# A nanobody interface along the strands of a toxin

The target is a toxin, or possibly one domain of it, with the sequence: MEIHRSARKHGVADADILHAAERYVVAYSLDDDGPPWRELRLGPGGAGNLLEIVVLLLDDGTELIIHAMRMRSQYRDLLP

The starting binder is a nanobody (VHH) of 126 residues: QVQLVESGGGLVQAGGSLRLSCAASGRTRPLPLMGWYRQAPGKQRELVAAILGNGGTNYGDFVKGRFTISRGNAKNTVYLQMNSLSVEDTAVYYCAASDHVVIGGGNILESTIQYWGQGTQVTVSS

The predicted pose of the binder on its target:
């Protein structure tokens, strides 16, 4: 799993991005058409703050994180 | 519309092995969740195995060590390798999949499952 520079725009540390992307509590497909396909993940960073993560799924199985920031309120309804 | 096609069920002697297969149609993208549930007569449906988009696996407590879930090379195909089968494993096995997954307390919430196969019978004889 790789982090694209675009995922760092909101100042979330790489360790927190990876923690949330690997230990997510929600994963939601954003695209039916591709490749590549976007998948939304909601999960905690290392300190427990919820992050929104977008992962780009490539045809060869590579995962590239292209967006990461503190979870916005619009995603609250997807949580358990 | 996602459709799930199971195969590989049947009759097997105790101690034997079976390999179940499930292929999903209707999505070219990887599904965030694919897996297997089972239901024996008079019992509640229960998780057998699931595999997530990140490769993480989740097994029912009764299954650890005997069954293995894996993804196939074909997109949205999963296998369940079932070893050391016993009479208690007799059930209908359902392929399950979803466009999303919700994890509560470290476990996949069954209520999030969107797509179910028709089921394949596994019968283990003594």
């Amino acid at each position: 799993m790789e982090i694209h520079r675009s995922a760092r725009k909101h100042g979330v540390a790489d360790a927190d991005i990876l923690h949330a992307a690997e230990r997510y509590v929600v994963a939601y497909s954003l695209d039916d058409d591709g490749p590549p396909w976007r998948e939304l993940r909601l999960g905690p960073g290392g300190a427990g703050n919820l992050l929104e993560i977008v992962v780009l799924l490539l045809d060869d199985g590579t995962e590239l994180i292209i967006h990461a920031m503190r979870m916005r309120s619009q995603y609250r309804d997807l949580l358990p | 519309q996602v459709q799930l096609v199971e195969s590989g069920g049947g009759l097997v002697q105790a101690g034997g092995s079976l390999r179940l297969s499930c292929a999903a149609s209707g999505r070219t993208r990887p599904l965030p969740l694919m897996g297997w549930y089972r239901q024996a007569p008079g019992k509640q449906r229960e998780l057998v195995a699931a595999i997530l988009g990140n490769g993480g696996t989740n097994y029912g407590d009764f299954v650890k060590g005997r069954f293995t879930i894996s993804r196939g090379n074909a997109k949205n195909t999963v296998y369940l390798q079932m070893n050391s089968l016993s009479v208690e494993d007799t059930a209908v096995y359902y392929c399950a999949a979803s466009d999303h997954v919700v994890i509560g307390g470290g476990n996949i919430l069954e209520s999030t499952i969107q797509y179910w196969g028709q089921g394949t019978q596994v019968t283990v004889s003594s």

The site centres on the target strand from V25 to S29. Other strand residues (W37, E39, R41, L57 and E63) extend this surface, which is bordered by helical L78 and loop residues Y24, L30 to D32, and P80. The binder's CDR3 pairs with the central strand through backbone hydrogen bonds, CDR1 lies against target S29 and W37, and CDR2 sits near target Y24. Numbering is sequential along each chain and follows no antibody scheme.

All structures and changes in binding described here are computed, not measured. Each step is compared with the working design, the best variant up to that point.

## The CDR loops around the central strand

The first step combines R29→I + L52→I. In CDR1, R29 rests on target S29 and W37, hydrogen-bonds to S29 and the D31 backbone, and forms a salt bridge with D32; in CDR2, L52 only grazes target Y24. Upon these mutations, the complex is predicted to form less readily. No reliable pose emerges. Isoleucine cannot supply arginine's polar contacts, which may matter, but the two effects are not separated.

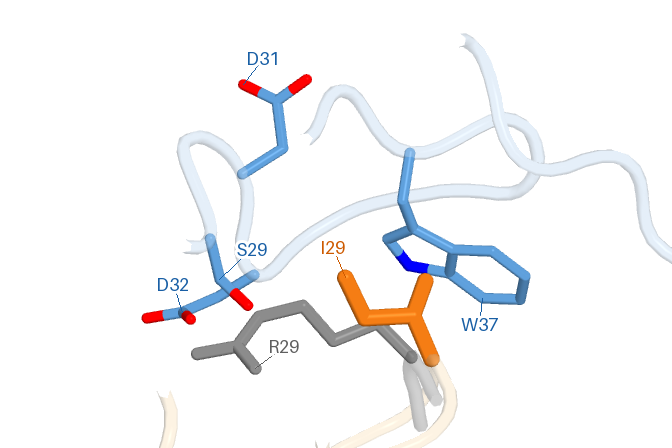
R29→I near target S29, D31, D32 and W37, with the variant laid onto the earlier pose, the old side chain gray, the new one orange and target residues blue. In every panel, a dashed line is a polar contact in that particular model; the text counts only contacts that most of the models share.

V101→I + I103→M alters two CDR3 residues that pack against and pair backbones with target A27 and V25, respectively. Owing to this pair, the modelled complex weakens. The variant cannot be placed with confidence, so its contacts offer no explanation.

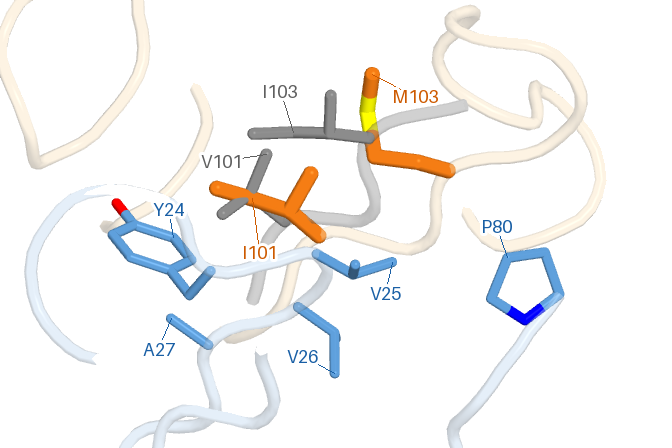
V101→I + I103→M beside target Y24, V25, V26, A27 and P80.

G53→H adds a ring where the CDR2 glycine just brushes target Y24 and E63. Applied to the starting design, it yields a binder predicted to be looser. Its pose is uncertain, though histidine may be too bulky for the space.

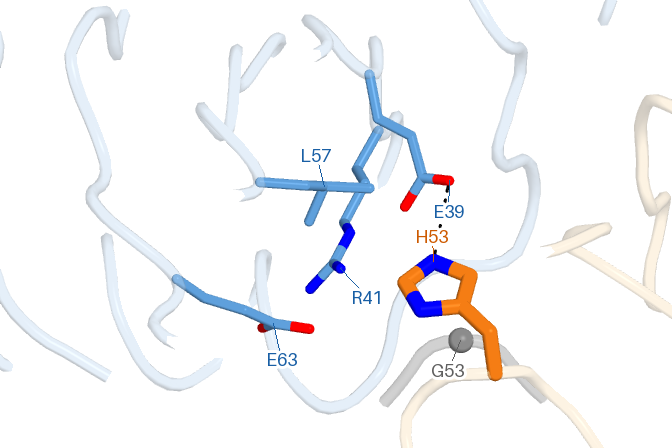
G53→H among target E39, R41, L57 and E63.

N54→W replaces a CDR2 residue that lies on target Y24 and hydrogen-bonds to the E22 backbone. Upon this mutation, the complex is expected to form about as readily as before. Tryptophan instead meets target L57, G61 and E63, apparently an even exchange, and the starting design is retained.

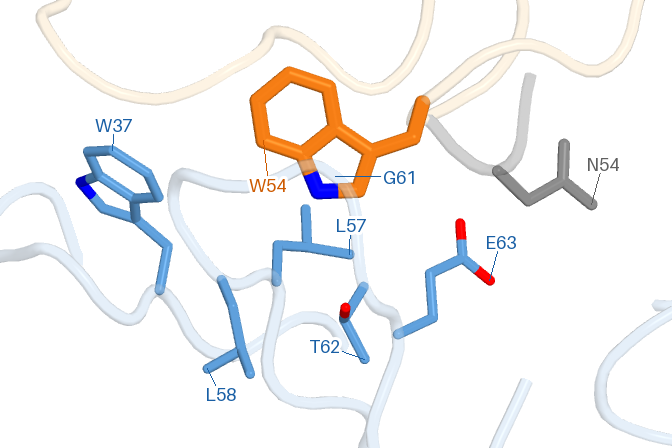
N54→W near target W37, L57, G61 and E63, with the old binder laid onto the new pose.

## CDR1 and the surface around target S29

P32→V changes a CDR1 proline in marginal contact with target A27, S29 and E39. Owing to this mutation, the predicted complex strengthens greatly. Valine packs against target A27 and S29, and the closer fit of its branched side chain seems to outweigh the loss of one hydrogen bond between binder D99 and target S29. V32 enters the working design.

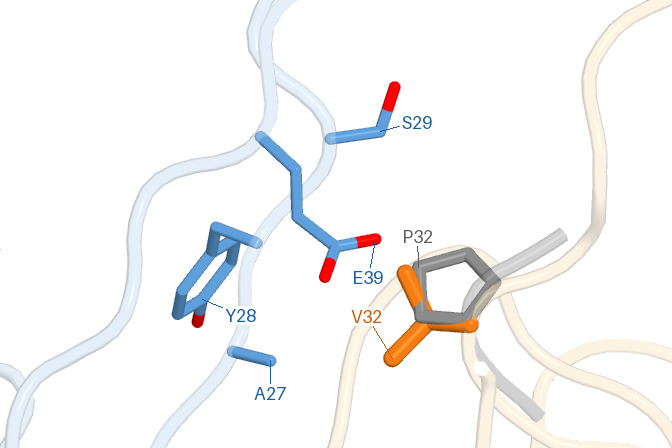
P32→V against target A27, Y28, S29 and E39.

R29→Y replaces the arginine that touches target S29, D31, D32 and W37. Applied to the working design, it yields a far looser binder in the prediction, with no dependable pose. A rigid, neutral ring probably cannot reproduce arginine's combination of flexible packing and polar reach.

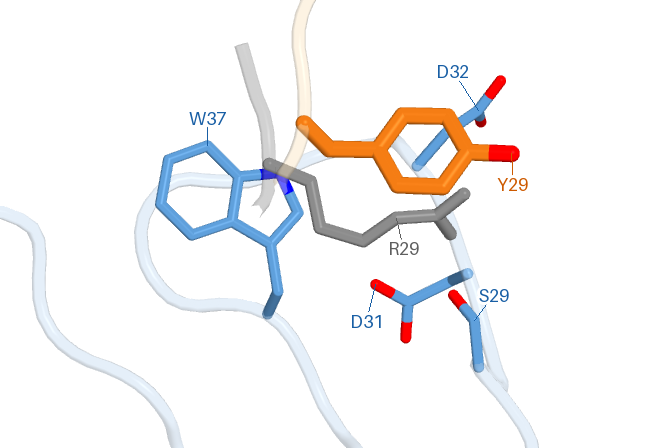
R29→Y beside target S29, D31, D32 and W37.

In P30→A + L52→F, the CDR1 proline initially rests on target W37 and L57, and the leucine on target Y24. Upon these mutations, the complex is computed to form much less readily. The pose shifts: binder A30 has no persistent contact, F52 meets target P80, and binder R29 leaves target S29 and W37. Either the missing proline or the added ring could cause this displacement.

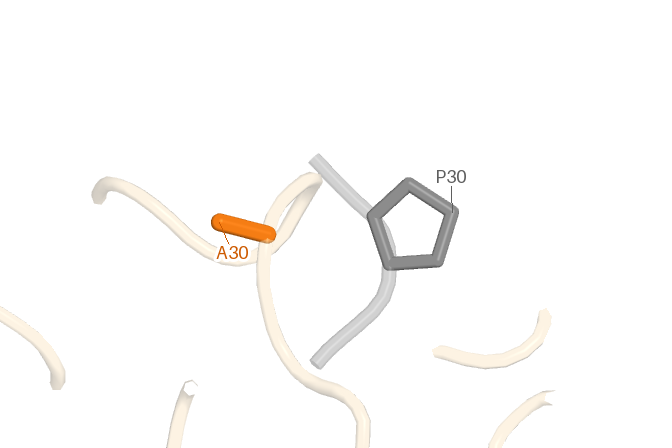
P30→A with the old binder laid onto the new pose and no target residue near enough to draw.

## The CDR3 strand and the neighbouring loops

H100→I + I103→F changes a CDR3 histidine lying on target Y28 and the isoleucine paired with target V25. Owing to these mutations, the modelled complex strengthens. Binder I100 spans target V26 and Y28, while F103 keeps the V25 contacts and adds target Y24; binder V32 also reaches target Y28. Broader nonpolar coverage is the likely reason, although neither mutation can be credited alone. Both are carried forward.

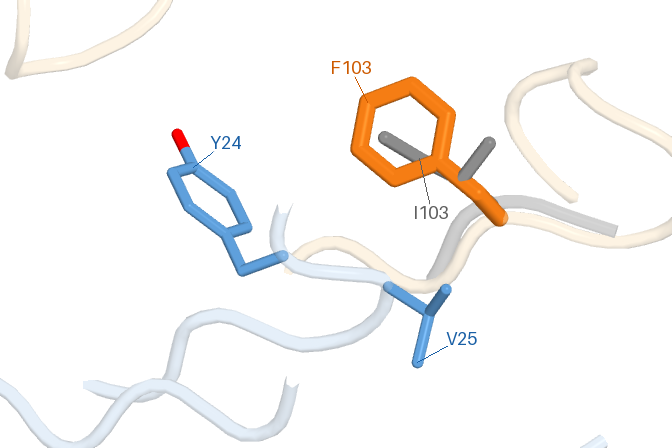
I103→F beside target Y24 and V25.

R29→Q shortens and neutralises the side chain that packs against target S29 and W37, hydrogen-bonds to S29 and pairs with D32. Applied to this binder, it yields much looser predicted binding. Glutamine keeps the hydrogen bond and touches target D31 and W37, but binder positions 27 and 29 both lose their salt bridges to target D32. Length and positive charge may both count beside this acidic loop.

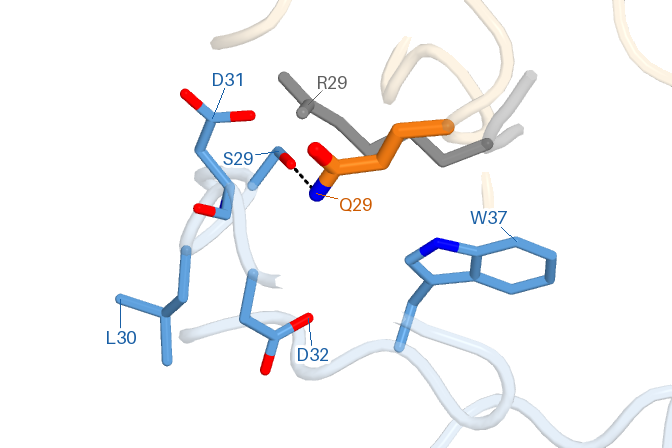
R29→Q near target S29, L30, D31, D32 and W37.

G53→T puts a small branched side chain where glycine scarcely reaches target E63. Upon this mutation, the complex is predicted to form more readily. Threonine hydrogen-bonds to target E39 and packs against E39 and L57, its hydroxyl and methyl groups plausibly suiting this mixed surface. T53 joins the working design, even though binder R27 loses its salt bridge to target D32 and binder R29 its hydrogen bond to target S29.

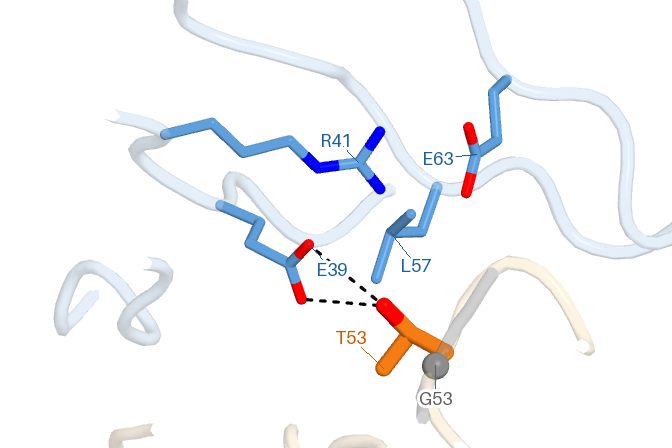
G53→T among target E39, R41, L57 and E63.

P30→S + F103→L replaces the proline on target W37 and L57 and the ring on target Y24 and V25. Owing to the pair, the computed complex weakens sharply. Serine keeps target W37 and gains a backbone hydrogen bond with target S29 but loses L57; leucine keeps target V25 but loses Y24. Binder R29 also stops packing against target S29. Reduced nonpolar contact in either loop could be responsible.

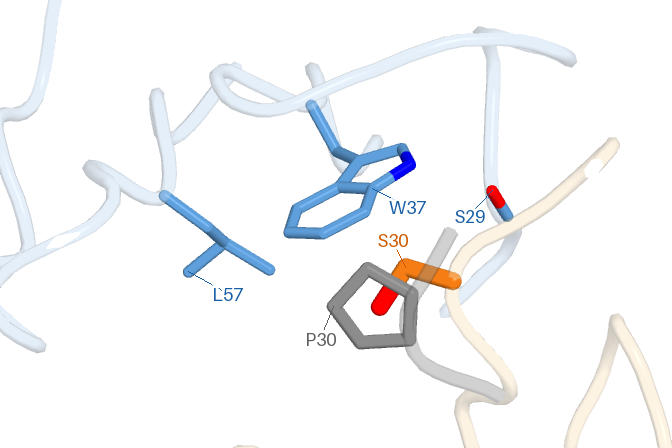
P30→S beside target S29, W37 and L57.

The next step is R29→W + I100→V. Arginine now lies on target S29 and W37 and hydrogen-bonds to the L30 backbone, while isoleucine covers target V26 and Y28. Applied together, the mutations yield a binder expected to be looser. Tryptophan touches target W37 and hydrogen-bonds to S29 but lacks the L30 bond, and valine retains only target Y28. Either loss may contribute.

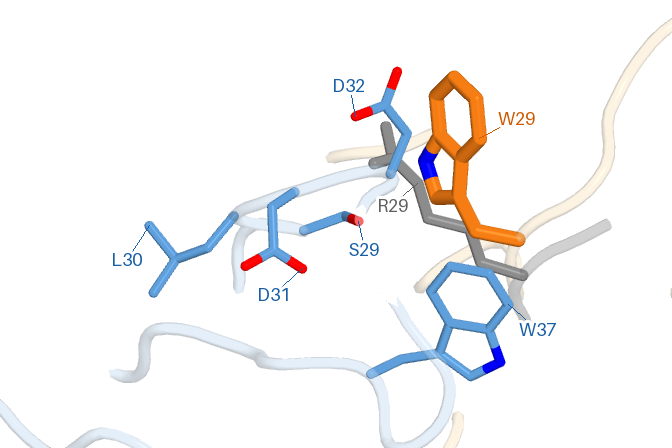
R29→W near target S29, L30, D31, D32 and W37.

L52→I + I100→V alters the leucine skimming target Y24 and again shortens the residue on target V26 and Y28. Upon these mutations, the modelled complex forms less readily. Binder I52 settles on target Y24 as F103 leaves it, binder N54 gains a hydrogen bond to the target E22 backbone, and V100 again misses target V26. That recurring loss suggests isoleucine's extra carbon is useful, although I100→V is never tested alone.

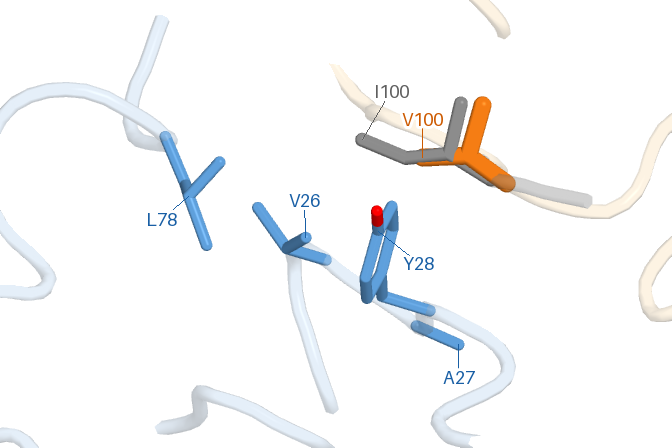
I100→V beside target V26, A27, Y28 and L78.

## The strand face and its rim

V102→F enlarges a CDR3 residue that sits against target V26 and P80. Owing to this mutation, the complex is predicted to weaken greatly. The ring keeps both partners and adds target L78, while binder R29 gains contacts with target S29 and D32. These gains do not explain the result; crowding beside the paired strands is one possibility.

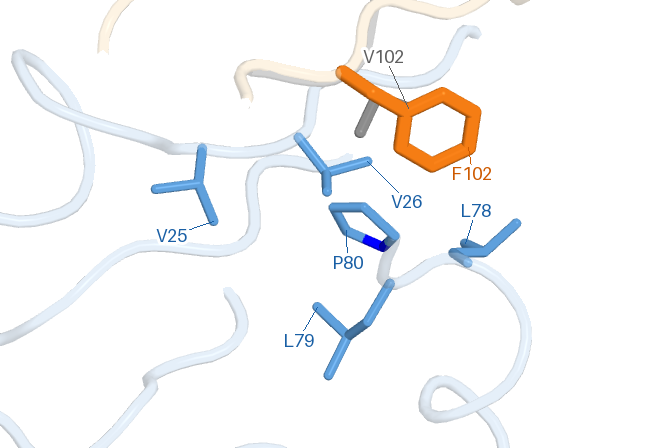
V102→F among target V25, V26, L78, L79 and P80.

T53→K replaces the threonine that hydrogen-bonds to target E39 and rests on E39 and L57. Applied to the working design, it yields far looser computed binding. Lysine nevertheless forms a salt bridge with target E39, hydrogen-bonds to S29 and touches L57. Confining and desolvating a long charged side chain may cost more than these contacts return, and the histidine result also points to a preference for something compact.

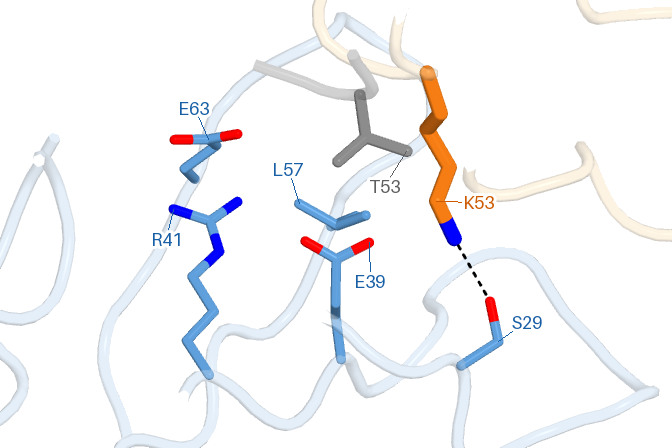
T53→K among target S29, E39, R41, L57 and E63.

V101→L + F103→Y changes the valine on target A27 and the phenylalanine on target Y24 and V25. Upon these mutations, the complex is expected to form far less readily. Backbone pairing survives, but target Y24 now meets binder L101, L52 and N54 instead of residue 103. Binder I100 loses target V26, while framework K75 gains a salt bridge with target D59. The larger leucine or the added hydroxyl may disturb the fit along the strand.

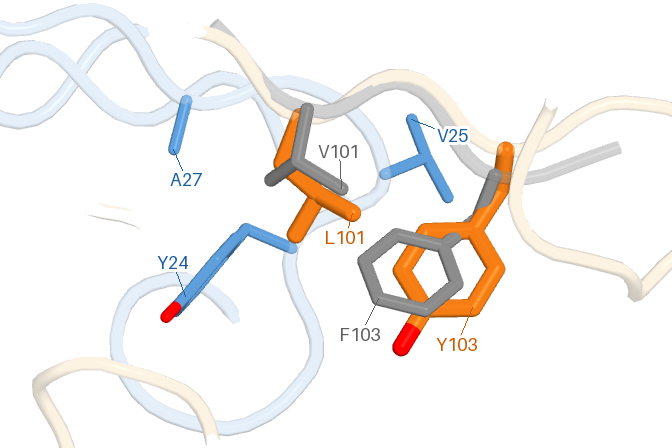
V101→L + F103→Y beside target Y24, V25 and A27.

P30→N + L109→Y replaces the proline on target W37 and L57 and a CDR3 leucine that hardly meets target P80. Owing to these mutations, the modelled complex weakens. Tyrosine packs against target P80. Asparagine, like serine, keeps target W37 and gains a backbone hydrogen bond with S29 while losing L57, and binder R29 again loses its packing against target S29. The repetition suggests, without isolating the effect, that proline helps seat CDR1.

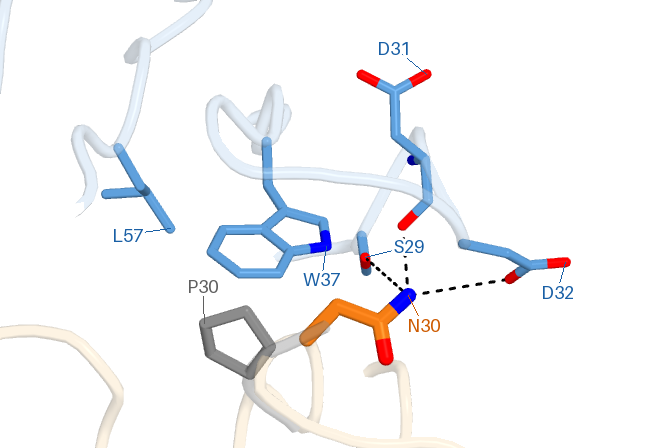
P30→N near target S29, D31, D32, W37 and L57.

F103→D substitutes a short acid for the residue that covers target Y24 and V25 and pairs with the V25 backbone. Applied to this binder, it yields much looser predicted binding. No trustworthy pose results, plausibly because a carboxylate offers little nonpolar surface and is costly to bury there.

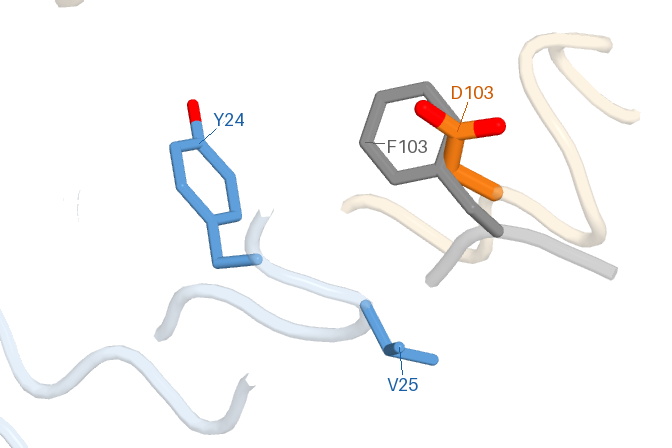
F103→D beside target Y24 and V25.

## The interface as a whole

The best design carries P32→V + G53→T + H100→I + I103→F. Its interface is confidently modelled, and its predicted binding is far better than that of the starting design.

Its sequence is: QVQLVESGGGLVQAGGSLRLSCAASGRTRPLVLMGWYRQAPGKQRELVAAILTNGGTNYGDFVKGRFTISRGNAKNTVYLQMNSLSVEDTAVYYCAASDIVVFGGGNILESTIQYWGQGTQVTVSS

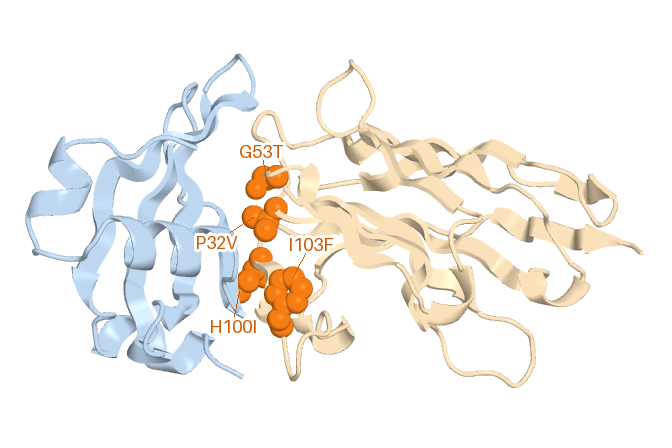
The whole final complex, with the target pale blue, the binder pale orange and the side chains that differ from the start as orange spheres.

The predictions favor a CDR3 strand in which binder D99, V101 and F103 pair backbones with target S29, A27 and V25. Its packing side chains are best nonpolar and matched in size: isoleucine at 100 over target V26 and Y28, valines at 101 and 102, and phenylalanine at 103 against target Y24 and V25.

The clearest gains come from small branched residues, with binder V32 on target A27 to S29 and binder T53 against target E39 and L57. Beside target W37, the predictions favor keeping the binder's long, cationic R29 and rigid P30. The preferences at binder positions 30, 100 and 101, and most of the evidence at 103, rest on paired mutations and are less certain.

The predictions argue against tyrosine or glutamine at binder position 29, histidine or lysine at 53, phenylalanine at 102 and aspartate at 103. Extra contacts alone are a poor guide, since this surface appears to favor side chains that fill the available space without exceeding it.